Successive substitutions in a helical minibinder against a zinc-ribbon domain-containing protein

The target is a zinc-ribbon domain-containing protein from Halorussus, and the sequence shown may be one domain of it.

Target sequence: MSDDANVSVDRTDREESGGDSEALRARVESLEETVETLTRRLSDLEGNVTWMARHQAAETGNGACPNCNTGGALTVERAPTGKKEVRCTNCDESLR

Starting binder sequence: SLEKKEKQMDILVKMFDNLEKQQEELQKKPFKDPEEALRLNQMMVKIVRFLLDIYNKGESEELNKEFEELKKEFEKFLEEFEKLAKQ

Co-folded model of the target and the binder:
């Protein structure tokens, strides 16, 4: 199986007739694929950050808010259910 | 221009890949410092969000200036993170 899709450095200085349109579409499509991939990665990364920030705050009683980046802004309170709730005192975001 | 956007996005992808490598090394440690993991993921988020901004907004002098500032921030992050991670 040929896994070596050799993504060579393209020369974009040859923009002429209809071939240029196909080359341009390929470049745009490549950028779109990169964006789609990183958007999914971003969602996972944001979830990781929120989870880590919540658990760190629950253990230590404070921490930097991952949404507004304000240091020491996270506060921990116990709900009537006994569950620890973590909230930013600056942007009011609740971390789940 | 498309060429400039492609170059900037390529640089951001390389910066992101560097941080992914750091994350892999962090996961190999018998003890993982939660603060190291959090700071690493936060920088990765910042880089990806900026890449999306470049993709969506098109080129402007303001955006180019912000790109250069992000590169400087990334370099400072690496210096501080390497000190923290190594000793």
């Amino acid at each position: 199986m040929s896994d070596d899709a050799n993504v060579s450095v393209d020369r974009t200085d040859r923009e002429e007739s209809g071939g240029d349109s196909e080359a341009l579409r390929a470049r745009v499509e490549s950028l779109e694929e990169t964006v789609e991939t990183l958007t999914r990665r971003l969602s996972d990364l944001e979830g990781n950050v929120t989870w880590m920030a919540r658990h760190q705050a629950a253990e230590t009683g404070n921490g930097a808010c991952p949404n507004c980046n304000t240091g020491g802004a996270l506060t921990v309170e116990r709900a009537p259910t006994g569950k620890k709730e973590v909230r930013c005192t600056n942007c009011d975001e609740s971390l789940r | 221009s498309l060429e400039k956007k492609e170059k900037q996005m390529d640089i951001l992808v390389k910066m992101f890949d560097n941080l992914e490598k750091q994350q892999e090394e962090l996961q190999k440690k018998p003890f993982k410092d939660p603060e190291e993991a959090l700071r690493l993921n936060q920088m990765m988020v910042k880089i990806v969000r900026f890449l999306l901004d470049i993709y969506n907004k098109g080129e402007s002098e303001e955006l180019n200036k912000e790109f250069e500032e992000l590169k400087k921030e990334f370099e400072k992050f690496l210096e501080e993170f390497e000190k923290l991670a190594k000793q």

Every structure described here is a computer model, and every effect on binding is a prediction scored from such modelled interfaces, not a measurement.

The first mutant carries Y55->F, on the binder's second helix. In the starting design, Y55 lies against L31 and V35 of the target. The substitution removes the hydroxyl and keeps the ring. The mutant is predicted to bind about as well as the starting design, which therefore remains the working design. F55 still touches L31 and V35 and also reaches E32. The hydroxyl probably contributes little here, since the ring alone maintains the contacts.

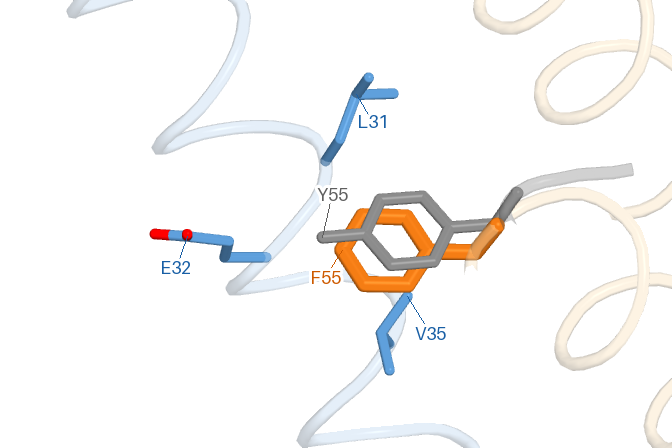
Close-up of Y55->F, with the old side chain in gray, the new one in orange and the target's L31, E32 and V35 in blue. Here and below, any dashes link polar atoms that lie close in one sampled model; the description keeps to bonds found in a majority of the models.

The next substitution is F16->W, on the binder's first helix. F16 sits among the target's L38, R41 and L45, and tryptophan offers a larger aromatic surface. The mutant is predicted to destabilize the complex by a large margin, and the working design stays unchanged. The model does not settle on a reliable placement for this mutant, so no new contacts can be described. The extra bulk may be more than the site can accommodate.

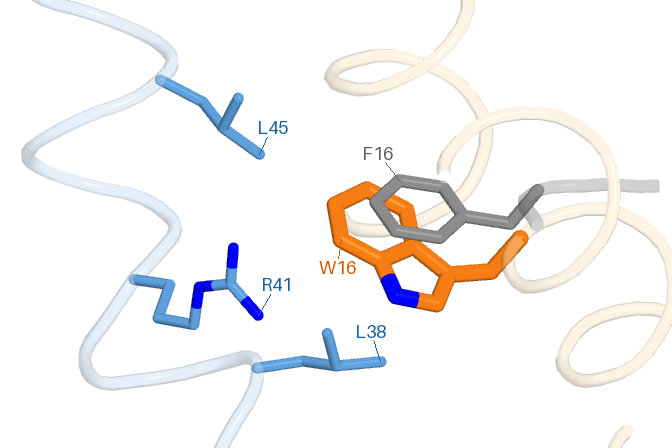
Close-up of F16->W, with the target's L38, R41 and L45.

V48->T follows, on the second helix. V48 rests against L38 and L42 of the target, and threonine is close to valine in size but carries a hydroxyl. The mutant is less likely to bind, by the model, and is not carried forward. T48 still meets L38 and L42, although the binder's L2, far along the chain, loses its contact with R27. With the local contacts retained, the likeliest cost is that of placing a polar group against two leucines.

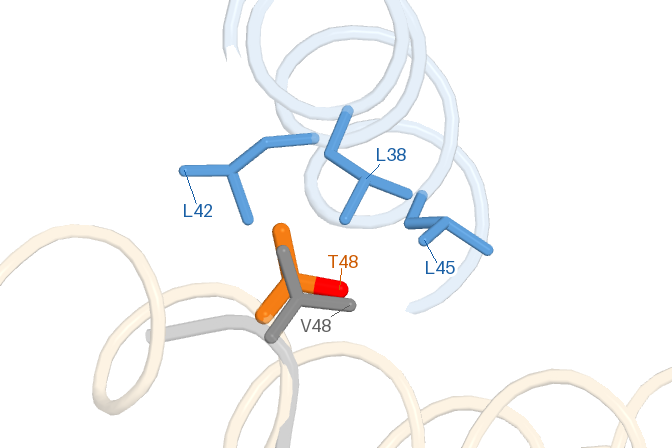
Close-up of V48->T, with the target's L38, L42 and L45.

In V45->I, also on the second helix, the side chain gains a single carbon. V45 touches L42, L45 and E46 of the target. The mutant outperforms the working design in silico and replaces it, so I45 is carried forward. I45 keeps all three contacts and adds V49, while the binder's N41 gains a hydrogen bond to the target's N48. The slightly larger greasy side chain probably covers more of this nonpolar surface, though the new hydrogen bond may also contribute.

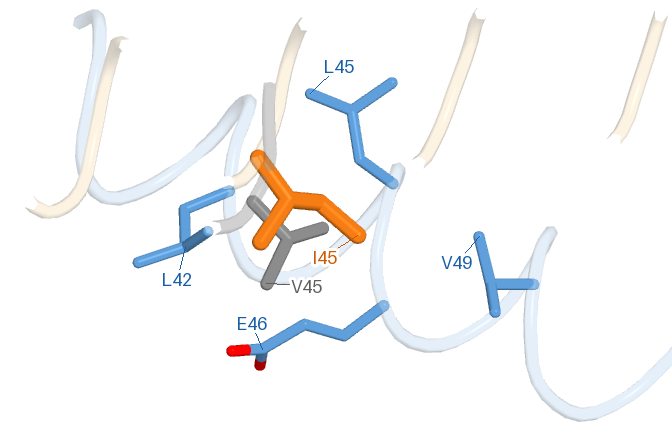
Close-up of V45->I, with the target's L42, L45, E46 and V49.

Position 16 is then changed again, with F16->L on top of I45. The phenylalanine still lies against the target's L38, R41 and L45; leucine is also hydrophobic, but smaller and without a ring. Predicted binding is far weaker, and F16 is retained. Again there is no dependable placement from which to read new contacts. The loss suggests that hydrophobicity alone is not enough here and that the size or aromaticity of phenylalanine matters.

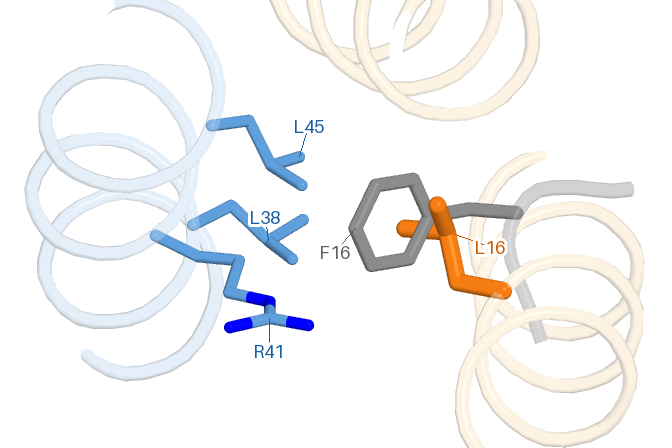
Close-up of F16->L, with the target's L38, R41 and L45.

V48->M returns to the valine that faces the target's L38 and L42. Methionine is nonpolar, like valine, but longer and more flexible. The mutant is predicted to diminish binding severely, and the working design keeps V48. The modelled placement is too uncertain to show what M48 would touch. A plausible reason is that the longer side chain does not fit the space that valine fills.

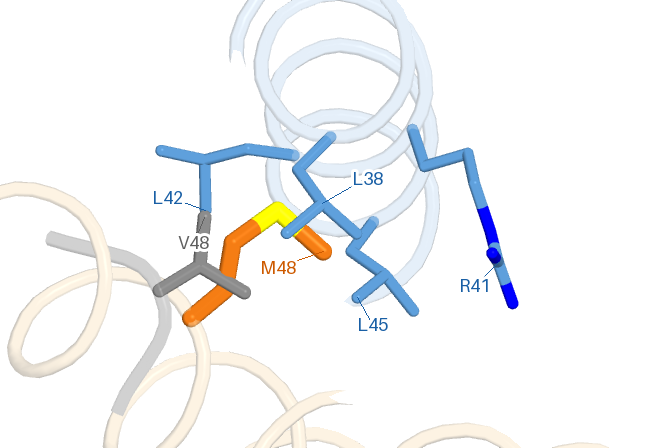
Close-up of V48->M, with the target's L38, R41, L42 and L45.

L38->Y, near the start of the second helix, alters a binder residue that touches only V49 of the target. Tyrosine brings a much larger, aromatic side chain. Predicted binding is essentially unchanged, and L38 stays in the working design. Y38 holds V49 and adds M52 and P66, as its greater size would allow. The contacts do not explain why this wider reach brings no predicted gain.

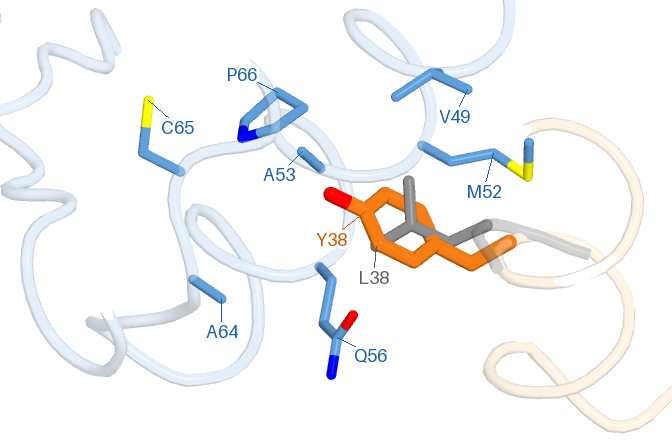
Close-up of L38->Y, with the target's V49, M52, A53, Q56, A64, C65 and P66.

E6->R reverses a charge on the first helix. E6 forms a salt bridge with the target's R27 and also packs against R27 and L31. The mutant underperforms the working design in silico, and E6 is kept. R6 still lies against R27 but now presents a like charge to it, and the contact with L31 is gone. N41 also loses its hydrogen bond to N48. Replacing an attraction with a repulsion is the probable cause.

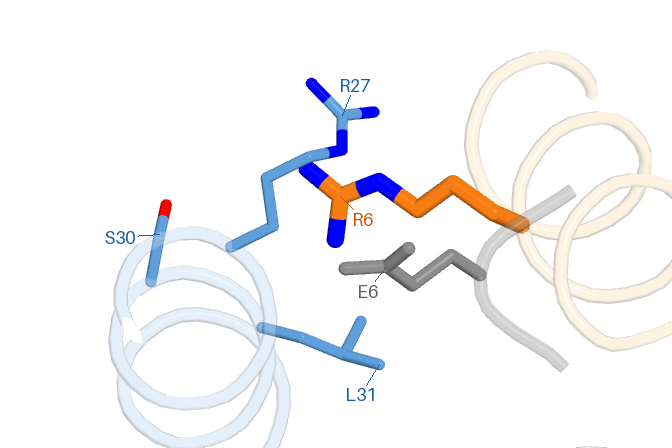
Close-up of E6->R, with the target's R27, S30 and L31.

L52->F, on the second helix, enlarges a residue that packs against V35 of the target. The mutant is predicted to destabilize the complex, and L52 remains. F52 still touches V35, and changes appear elsewhere: the binder's D17 gains a salt bridge with R41, L38 meets P66 and Y55 meets L31, while N41 loses both its hydrogen bond to N48 and its contact with M52. This mixed balance does not account clearly for the result; the larger ring may simply fit less well.

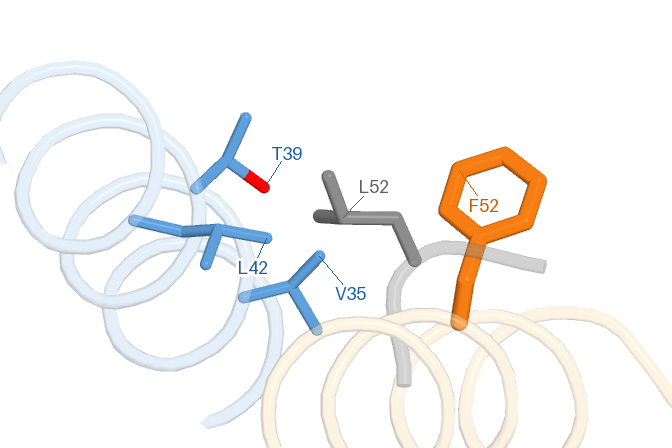
Close-up of L52->F, with the target's V35, T39 and L42.

Q42->D, on the same helix, replaces a neutral side chain that lies against the target's V49 with a shorter, negatively charged one. The mutant is less likely to bind, by the model, and Q42 is retained. D42 loses V49 and comes only marginally near N69. Elsewhere, the binder's P34 gains a contact with Q56, but N41 again loses its hydrogen bond to N48. An acidic group is probably a poor substitute beside a hydrophobic valine.

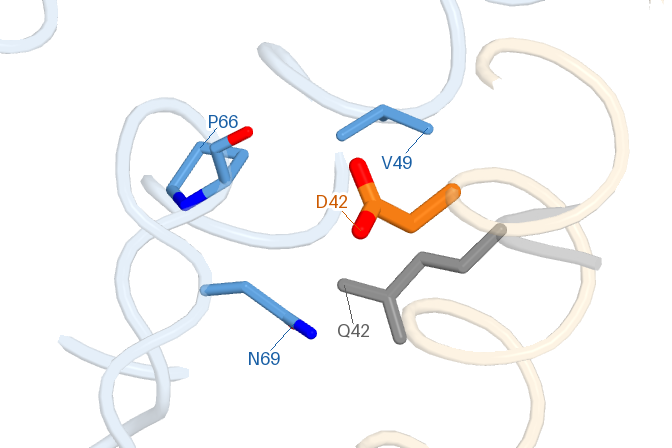
Close-up of Q42->D, with the target's V49, P66 and N69.

F16->E puts a negative charge where the phenylalanine meets the target's L38, R41 and L45. The nearby arginine might be expected to welcome an acid, whereas the two leucines should not. Predicted binding falls sharply, and the working design still carries F16. The model gives no trustworthy arrangement for E16, so a salt bridge to R41 cannot be claimed. The cost of setting a charge against leucines probably outweighs any attraction.

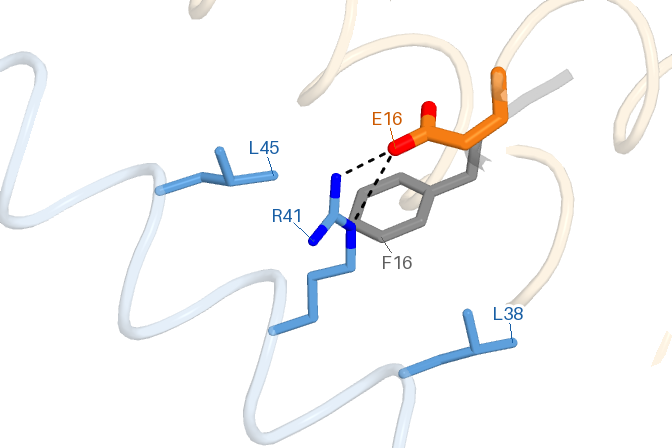
Close-up of F16->E, with the target's L38, R41 and L45.

Y55->D revisits the tyrosine on the second helix, which in the working design packs against V35 of the target. The new side chain is small and acidic. The mutant is predicted to bind more weakly, and Y55 stays. D55 loses V35 and sits close to E32, another negative charge. Both the lost ring and the repulsion are likely to count against it.

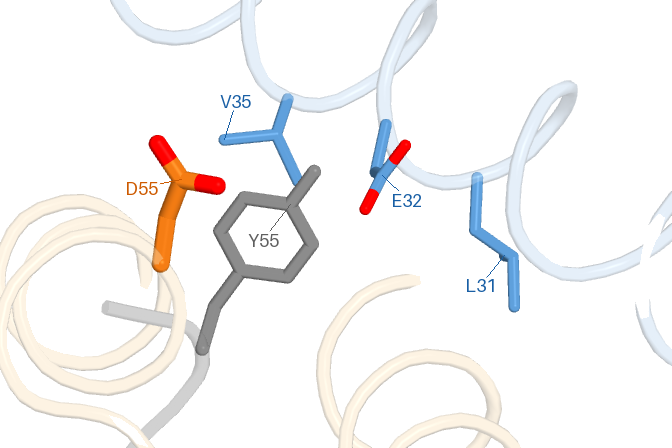
Close-up of Y55->D, with the target's L31, E32 and V35.

L38->G removes the entire side chain that touches V49 of the target. The mutant is predicted to stabilize the complex, so G38 joins I45 in the working design. G38 itself has no lasting contact with the target, but the whole binder shifts. L2 now reaches V28, and M9 reaches T34 and V35, while N41 gives up its hydrogen bond to N48 and its contacts with V49 and M52. Removing the bulk at position 38 may permit this alternative arrangement, although the contacts alone do not prove it.

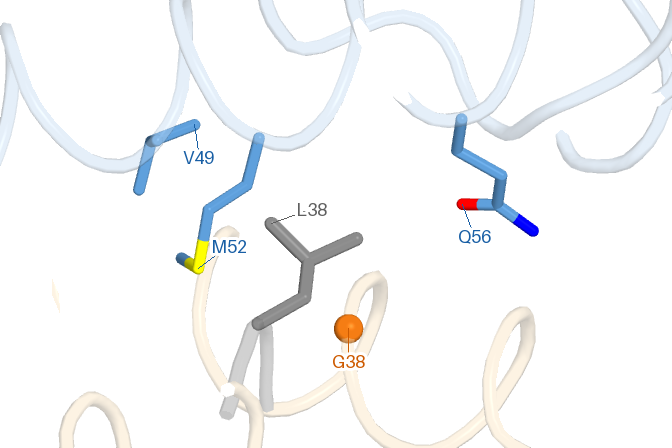
Close-up of L38->G, with the target's V49, M52 and Q56.

Q42->Y is tried in this shifted arrangement, where Q42 touches V49 and P66 of the target and its side chain makes hydrogen bonds to the backbone of A64 and to N69. Tyrosine trades that polar side chain for a large aromatic one. Predicted binding is stronger, and Y42 is carried forward with I45 and G38. Y42 packs against V49, A53, A64 and P66; the hydrogen bonds of Q42 are gone, and the binder's K46 loses its packing against N69. The broad ring probably suits this mostly nonpolar patch well enough to repay those losses.

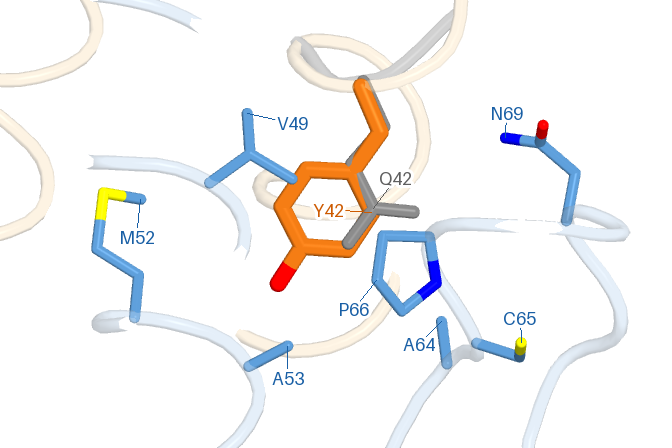
Close-up of Q42->Y, with the target's V49, M52, A53, A64, C65, P66 and N69.

S60->N lies in a loop of the binder, where S60 has no steady contact with the target. One small polar residue replaces another, slightly larger. The mutant is predicted to perform about the same, and S60 is retained. N60 makes no steady contact either, although L2 loses its packing against L24. A residue this far from the target has little direct chemistry to offer.

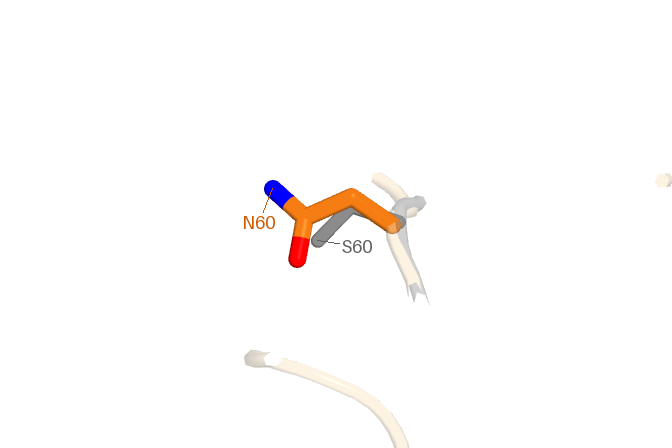
Close-up of S60->N, with no target residue close enough to be drawn.

G38->L restores the original leucine, now alongside I45 and Y42. G38 touches nothing on the target. The mutant is predicted to diminish binding greatly, and G38 stays. L38 packs against V49, M52, A53 and P66, and the binder shifts again: E6 packs against R27, R39 against P66 and N41 against M52, while L2 loses L24 and M9 loses T34 and V35. Leucine's bulk probably disfavors the arrangement that glycine allows, despite the contacts it makes itself.

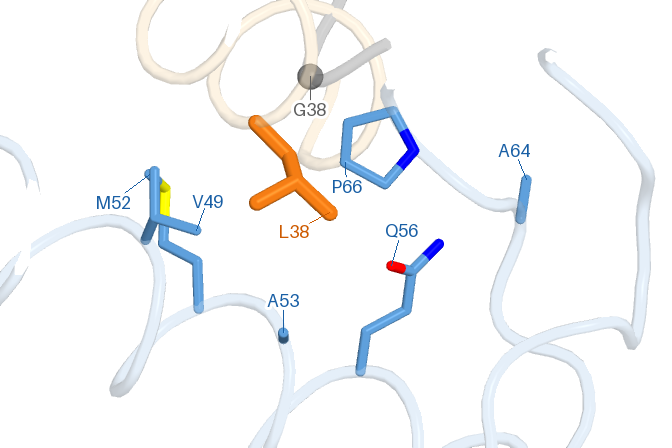
Close-up of G38->L, with the target's V49, M52, A53, Q56, A64 and P66.

The best design overall is therefore the one carrying V45->I, L38->G and Q42->Y, and it is predicted to bind far more strongly than the starting design.

Final binder sequence: SLEKKEKQMDILVKMFDNLEKQQEELQKKPFKDPEEAGRLNYMMIKIVRFLLDIYNKGESEELNKEFEELKKEFEKFLEEFEKLAKQ

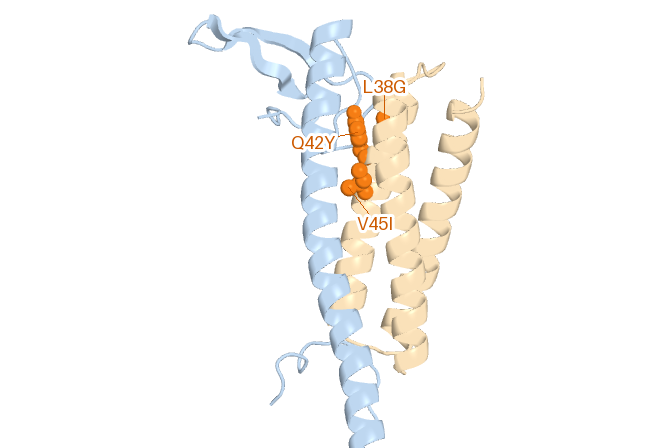
The whole final complex, with the target in pale blue, the binder in pale orange and the side chains that differ from the start as orange spheres.

Taken together, the predictions favor a binder that lays a hydrophobic face along the target's L31, V35, L38, L42 and L45. Position 16 calls for phenylalanine: a larger ring, a smaller aliphatic chain and an acid are all predicted to cost heavily. Position 48 favors compact, nonpolar valine over polar threonine or longer methionine, and leucine is preferred to phenylalanine at 52. At 45, isoleucine is favored over valine. Position 55 wants an aromatic ring, with or without its hydroxyl, and not an acid beside E32. At position 6, an acid facing R27 is favored over a base.

Around V49, A53, A64 and P66, a broad aromatic side chain at 42 is favored and an acid is not, though the two were tried in different arrangements of the complex. Position 38 favors glycine, and its lesson is the most general: leucine there makes more contacts of its own yet is predicted to bind less well, so a side chain is best judged by what it does to the whole interface. What to avoid, then, is charge against the leucines, like charges facing R27 or E32, and bulk that disturbs a favorable fit.